The target is a thioredoxin family protein from a Chloroflexota bacterium, or possibly one domain of it. Its binding site comprises a strand and the long loop that follows it, together with neighboring helical surfaces. The binder is a nanobody (VHH), numbered sequentially rather than by an antibody scheme. All structures and binding effects described here are computed, and none is measured.

Target sequence: MRVELLWSAGCPHAREARALVDEVARALRLSPRVAEIAVEDEAAGRRLCFPGSPTIRVDGVDVEPGWEPCSDCTPRCRVYSTPAGLSGLPERGWVERALRSAAP

Starting nanobody: QVQLVESGGGLVQAGGSLRLSCAASGSISKYNAMGWYRQAPGKQRELVATINMYGLIDYADSVKGRFTISRDNAKNTVYLQMNSLKPEDTAVYYCRHVQQRGGDWHYYWGQGTQVTVSS

The two are predicted to dock like this:
């Protein structure tokens, strides 16, 4: 399986998102290939359909349940609406469900 | 349920080209990615190339510059243009479709198409 971490330099939480992926992968005894992709300008944001930093995709699919394509797709900080409230990170459970479903 | 129909495999001499196609039908989620994997005899299935709905592409290092993946979203079809083929590219090529539905990842595989590159 392949995990993509998309991030922008002006936004927090890229390291935390990577740590989240690594921690969940370790707990599941998985060794995903992780690609860290910096989104540097608006053109890159549009090409990558980037909804904001950080974004986690498993096998090319966003981990947020019910994720919809961004309308402007520009580099920006992503805000997740989680059961616990607004967060700069996706829920751990979303990442766990994605990695568990992708595991052989 | 998603059904995958592959075509375009065959026998070709080294240096030649082939174009693979894979059409997906059925309950296609808006949030999907498609791609090609290959398995040579005695080896594990490996990634060749993937592309999502928005054109984000990943290639295996061994095929960069020789293979090009593309997709037609209206037809839910993915293509693999394989140029400068080598005997090492000989394998069964599998189309894969992955989509999220209800928070779960669903993986679908084609039956595979043989690509044989003779020296």
């Amino acid at each position: 399986m392949r995990v993509e971490l998309l991030w922008s330099a002006g936004c927090p939480h890229a390291r935390e998102a990577r740590a989240l992926v690594d921690e969940v992968a370790r707990a599941l005894r998985l060794s995903p290939r992780v690609a860290e992709i910096a989104v540097e300008d608006e053109a890159a944001g549009r090409r990558l359909c980037f909804p904001g930093s950080p974004t986690i995709r498993v096998d090319g699919v966003d981990v947020e349940p019910g994720w919809e394509p961004c309308s402007d797709c520009t580099p920006r900080c992503r805000v997740y609406s989680t059961p616990a409230g607004l967060s700069g990170l996706p829920e751990r459970g979303w990442v766990e469900r994605a990695l568990r479903s992708a595991a052989p | 349920q998603v059904q995958l129909v592959e075509s375009g495999g065959g026998l070709v001499q080294a240096g030649g080209s082939l174009r693979l196609s894979c059409a997906a039908s059925g309950s296609i989620s808006k949030y999907n990615a498609m791609g090609w994997y290959r398995q040579a005899p005695g080896k594990q299935r490996e990634l060749v190339a993937t592309i999502n709905m928005y054109g984000l592409i990943d290639y295996a290092d061994s095929v960069k510059g020789r293979f090009t993946i593309s997709r037609d979203n209206a037809k839910n079809t993915v293509y693999l243009q394989m140029n400068s083929l080598k005997p090492e590219d000989t394998a069964v090529y599998y189309c894969r479709h992955v989509q999220q539905r209800g928070g779960d990842w669903h993986y679908y595989w084609g039956q595979g198409t043989q690509v044989t590159v003779s020296s």

Each round edits the working design, meaning the best nanobody so far, and is compared with it.

## Round 1: positions 54 and 105

Together, p.Tyr54Ser in CDR2 and p.Trp105Tyr in CDR3 are predicted to be beneficial, and both are kept. Ser54 gives up tyrosine's packing on target Trp67 and Pro69, stays against Cys49, and hydrogen-bonds to the Leu48 backbone. Tyr105 retains contact with target Val58, Val61 and Ala98, while its backbone partners shift from Val58 to Val61 and Asp62. Smaller side chains may fit better, but neither edit can be credited alone.

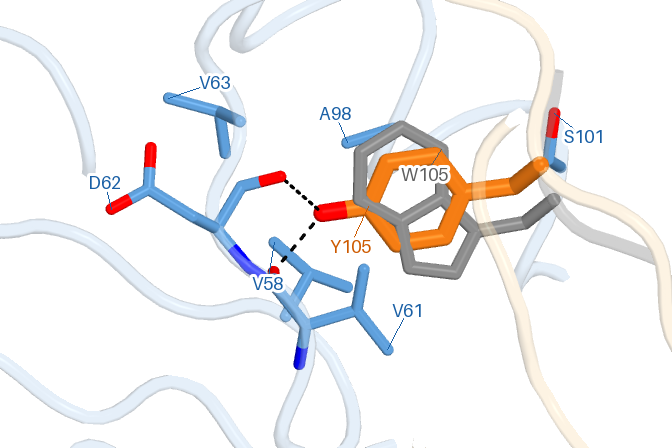
The p.Trp105Tyr edit beside target Val58, Val61, Asp62, Val63, Ala98 and Ser101, with the old side chain gray, the new one orange and target residues blue. Throughout, dashed lines are the polar contacts of just the one model drawn; only those that persist from model to model count as bonds in the text.

## Round 2: positions 33 and 105

The pair p.Ala33Val and p.Tyr105Phe outperforms the working design in silico and is carried forward. In CDR1, Val33 rests on target Gly60, as alanine does. Without a hydroxyl, Phe105 loses the hydrogen bonds to target Val61 and Asp62, but it adds packing on Val63 and bonds through its backbone to Ser101. A nonpolar ring plausibly suits this valine-rich patch.

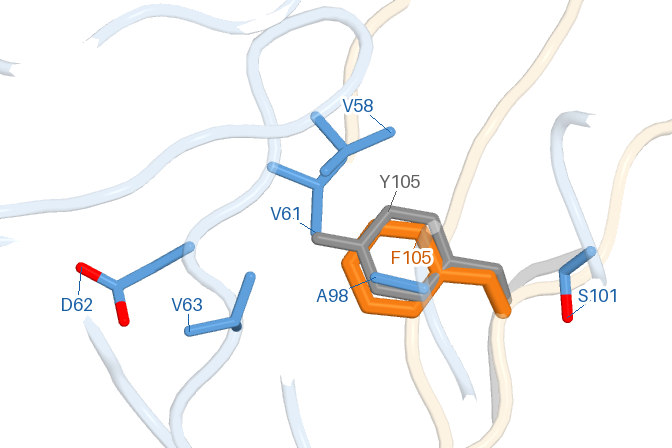
The p.Tyr105Phe edit near target Val58, Val61, Val63 and Ala98.

## Round 3: positions 30 and 96

Combining p.Lys30His with p.Arg96Val is computed to be strongly unfavorable, and both are discarded. In the working design, Lys30 in CDR1 forms a salt bridge with target Glu68, and Arg96 in CDR3 forms one with target Asp59. The variant has no reliably modelled pose, possibly because it removes positive charges facing an acidic loop.

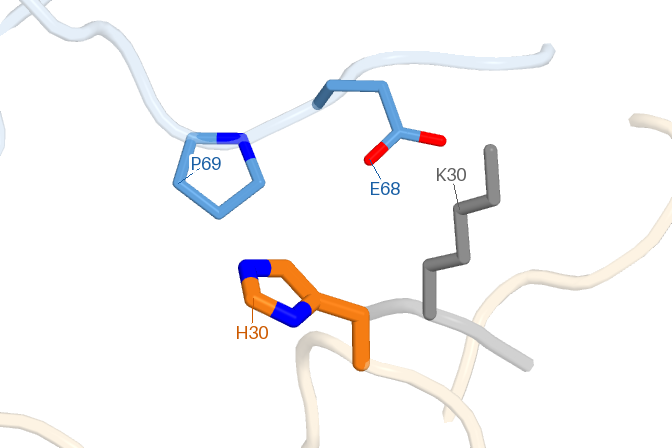
The p.Lys30His edit near target Glu68 and Pro69.

## Round 4: position 96

Alone, p.Arg96Tyr is predicted to be severely deleterious and is dropped. Arginine both lies against target Asp59 and pairs with its charge, whereas tyrosine finds no consistent partner. A large polar side chain apparently cannot substitute for the salt bridge.

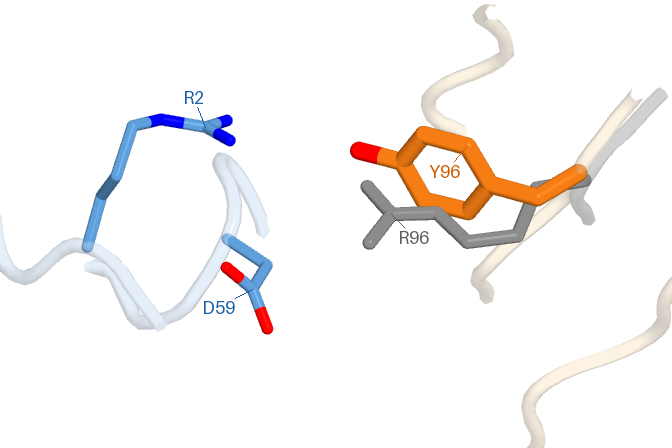
The p.Arg96Tyr edit near target Arg2 and Asp59.

## Round 5: positions 58 and 107

With p.Asp58Ser and p.Tyr107Asn, the nanobody underperforms badly in silico, so neither is retained. Binder Asp58 in CDR2 only grazes target Arg2, while Tyr107 in CDR3 hydrogen-bonds to target Asp59 and lies against Asp59, Ser101 and Ala102. No dependable pose emerges for the variant. Losing the tyrosine is the likelier cause, although this pair cannot establish that.

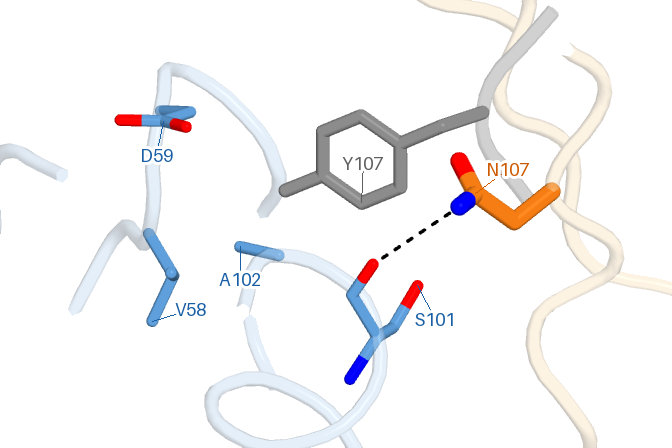
The p.Tyr107Asn edit near target Asp59, Ser101 and Ala102.

## Round 6: positions 56 and 96

The edits p.Leu56Trp and p.Arg96Asn are jointly computed to be highly unfavorable and are rejected. In CDR2, Trp56 extends leucine's contact with target Leu48 to Glu4 and Arg47. The short, neutral Asn96, however, loses hold of target Asp59. Any benefit from the extra packing seems outweighed by the missing salt bridge.

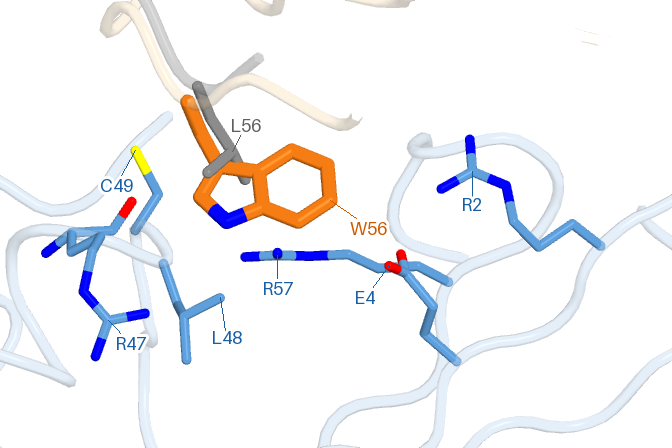
The p.Leu56Trp edit near target Glu4, Arg47 and Leu48.

## Round 7: position 105

The reversion p.Phe105Tyr is predicted to be deleterious, and phenylalanine stays. Tyrosine regains hydrogen bonds to the backbone of target Val61 and Asp62, but forfeits the Val63 packing and the bond to Ser101. This isolates one edit from round 2 and suggests that the hydroxyl's bonds do not repay the cost of placing it among nonpolar residues.

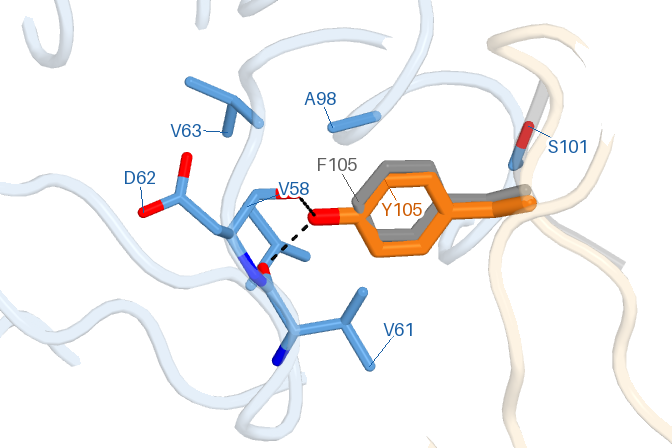
The p.Phe105Tyr edit near target Val61, Asp62, Val63 and Ser101.

## Round 8: position 105

In silico, p.Phe105Asn underperforms by a wide margin and is set aside. Of the target patch covered by phenylalanine, asparagine touches only Val61. Binder Lys30 also loses its salt bridge to target Glu68, and minor gains elsewhere do not compensate. A small amide probably leaves too much hydrophobic surface uncovered.

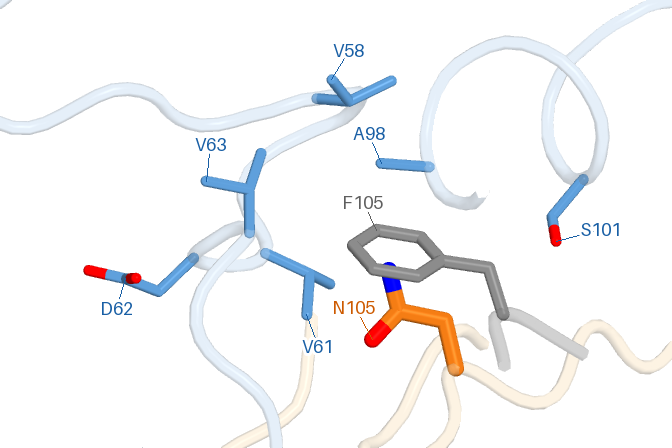
The p.Phe105Asn edit near target Val58, Val61, Val63 and Ala98.

## Round 9: position 107

A strongly deleterious effect is predicted for p.Tyr107Ser, which is not kept. This change alone leaves the complex without a credible pose. Serine has a hydroxyl but presumably lacks the reach to bond with target Asp59, and it has no ring to lay against Ser101 and Ala102.

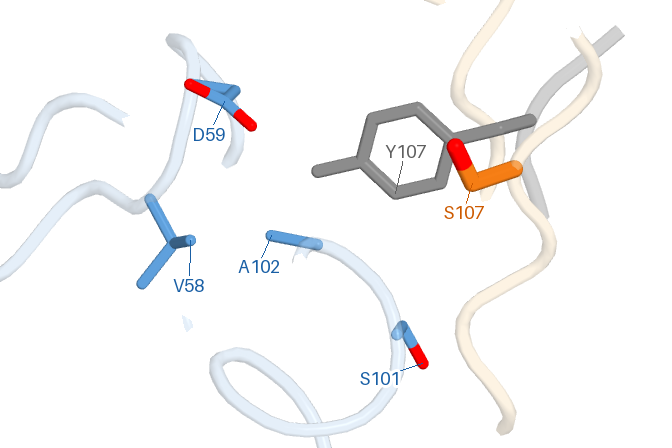
The p.Tyr107Ser edit near target Asp59, Ser101 and Ala102.

## Round 10: position 105

Restoring the starting residue through p.Phe105Trp is computed to be very unfavorable, so the working design stands. Tryptophan touches all of phenylalanine's target partners, adds Asp62, and trades the Ser101 hydrogen bond for one to the Val58 backbone. These contacts do not explain so large a loss, though the bulkier ring may fit poorly.

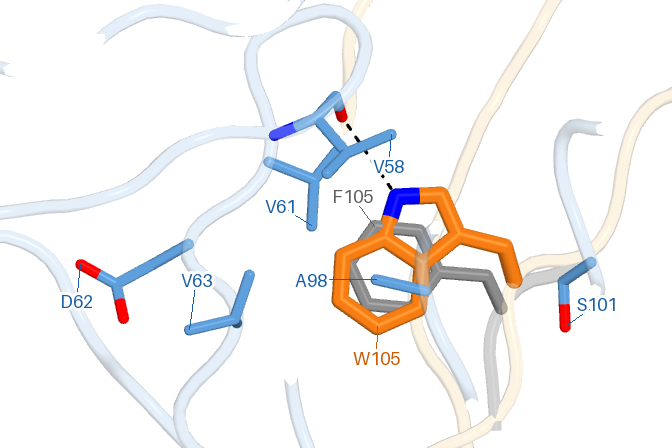
The p.Phe105Trp edit near target Val58, Val61, Asp62, Val63 and Ser101.

## Round 11: positions 96 and 107

The combination of p.Arg96Trp and p.Tyr107Pro is predicted to be severely deleterious and is discarded. It removes both the salt bridge and the hydrogen bond to target Asp59, and the variant cannot be placed with confidence. Proline may also distort the CDR3 backbone.

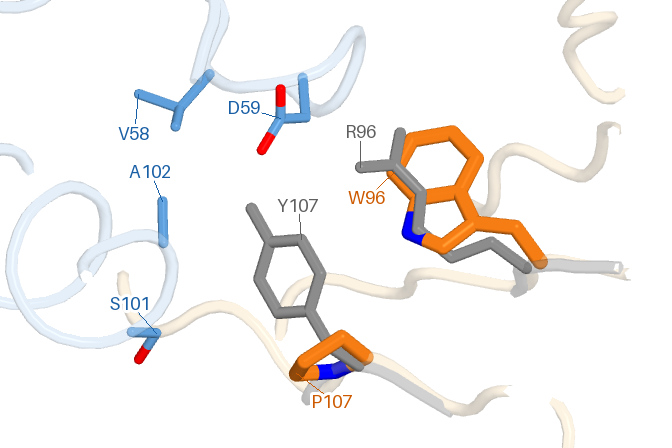
The p.Tyr107Pro and p.Arg96Trp variant laid onto the working design's pose, near target Val58, Asp59, Ser101 and Ala102.

## Round 12: position 31

The CDR1 edit p.Tyr31Asn is computed to be favorable and joins the working design. Tyrosine bonds to the backbone of target Gly60 and rests on Trp67 and Pro69. Asparagine keeps the Trp67 contact and bonds to the Asp62 backbone instead. Binder Ser54 regains contact with target Cys49, and binder Gln100 gains a bond to the target Val63 backbone, suggesting that the compact amide lets the loops settle closer.

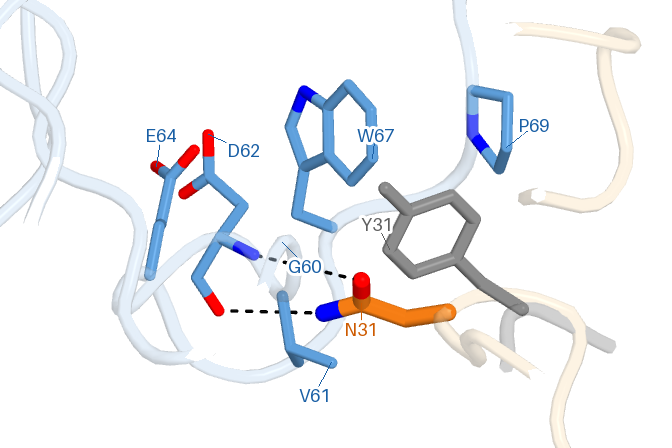
The p.Tyr31Asn edit near target Gly60, Asp62, Trp67 and Pro69.

## Round 13: positions 52 and 105

Paired, p.Asn52Asp and p.Phe105Tyr underperform in silico, and neither is adopted. Asn52 in CDR2 merely brushes target Cys49, and aspartate makes no lasting contact. Tyr105 again exchanges packing on target Val63 for backbone hydrogen bonds. Given round 7, tyrosine could account for the decline, leaving the effect of Asp52 unresolved.

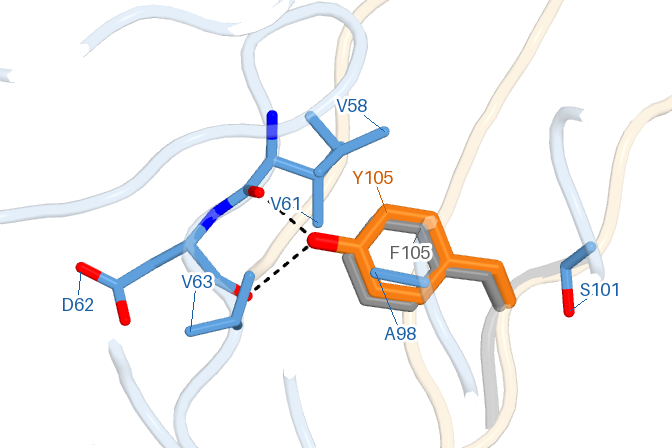
The p.Phe105Tyr edit near target Val58, Val61, Asp62 and Val63.

## Round 14: positions 33 and 54

A large unfavorable effect is computed for p.Val33Leu with p.Ser54Tyr, and both are dropped. Valine sits against target Gly60 and Val61, whereas the longer leucine only skims them and Asp59. Tyr54 reaches beyond target Cys49 to Trp67 and Pro69, but binder Lys30 loses its salt bridge with target Glu68. Added bulk at either position may displace CDR1.

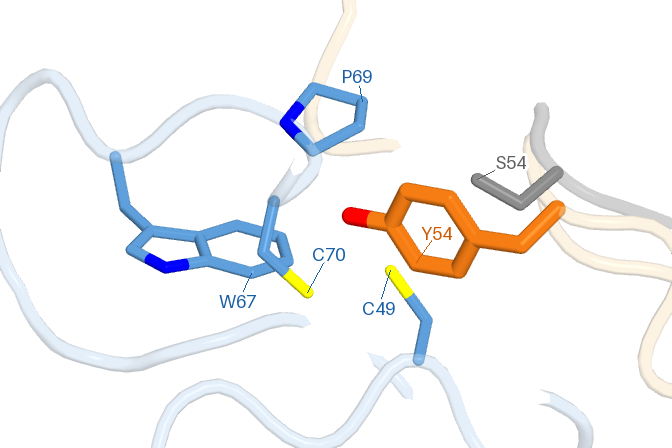
The p.Ser54Tyr edit near target Cys49, Trp67 and Pro69.

## Round 15: positions 104 and 107

Introducing p.Asp104Ser and p.Tyr107Lys is predicted to be highly deleterious, so the working design is unchanged. The edits remove Asp104's salt bridge to target Arg97 and the ring at 107, and no trustworthy pose results. Lysine could in principle pair with target Asp59, but its charge does not rescue this combination.

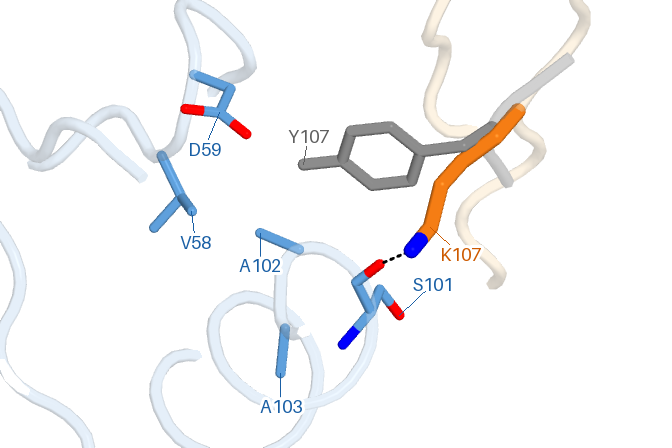
The p.Tyr107Lys edit near target Asp59, Ser101 and Ala102.

## Round 16: position 31

The edit p.Asn31Phe underperforms in silico, and asparagine is retained. Phenylalanine lies against target Trp67 and Pro69, but its ring cannot hydrogen-bond to the Asp62 backbone. The contacts gained by binder Ser54 and Gln100 in round 12 disappear, as does the salt bridge from binder Asp104 to target Arg97. With both aromatics trailing asparagine, a small polar residue seems to fit better.

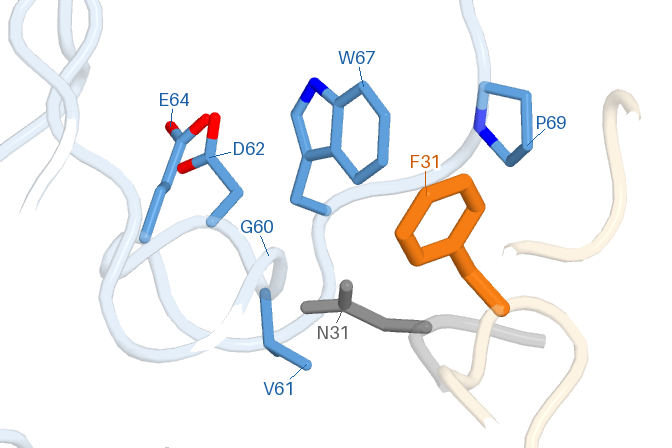
The p.Asn31Phe edit near target Asp62, Trp67 and Pro69.

## The resulting design and the target's preferences

The best design, from round 12, carries p.Tyr31Asn, p.Ala33Val, p.Tyr54Ser and p.Trp105Phe. It far outperforms the starting nanobody in silico, and its interface is predicted with confidence.

Final nanobody: QVQLVESGGGLVQAGGSLRLSCAASGSISKNNVMGWYRQAPGKQRELVATINMSGLIDYADSVKGRFTISRDNAKNTVYLQMNSLKPEDTAVYYCRHVQQRGGDFHYYWGQGTQVTVSS

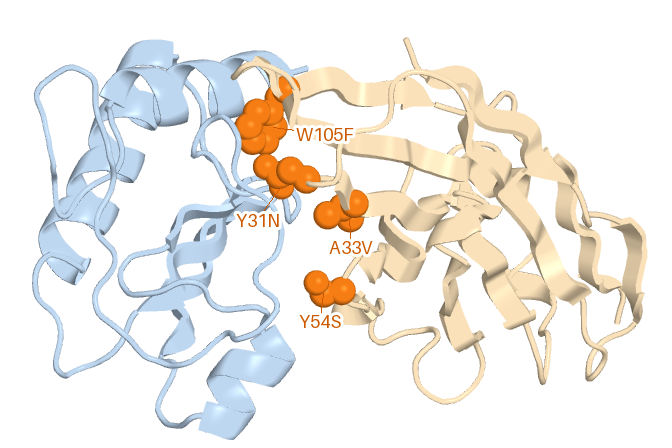
The whole final complex, with the target pale blue, the binder pale orange and side chains that differ from the start as orange spheres.

The predictions favor a binder that holds target Asp59 with a salt bridge from Arg96 and a hydrogen bond from Tyr107, whose ring also covers target Ser101 and Ala102. On the hydrophobic patch of target Val58, Val61, Val63 and Ala98, they favor phenylalanine at binder position 105 over tyrosine, and well over tryptophan or asparagine. Along the target loop, they favor a compact hydrogen-bonding residue at binder position 31, with binder Gln100 also engaging the exposed backbone.

Binder Val33 and Ser54 belong to the favored design but are never tested alone. Neither are Lys30 and Asp104, which pair with target Glu68 and Arg97. The predictions argue against replacing Arg96 or Tyr107, and against adding bulk merely to touch more of the target.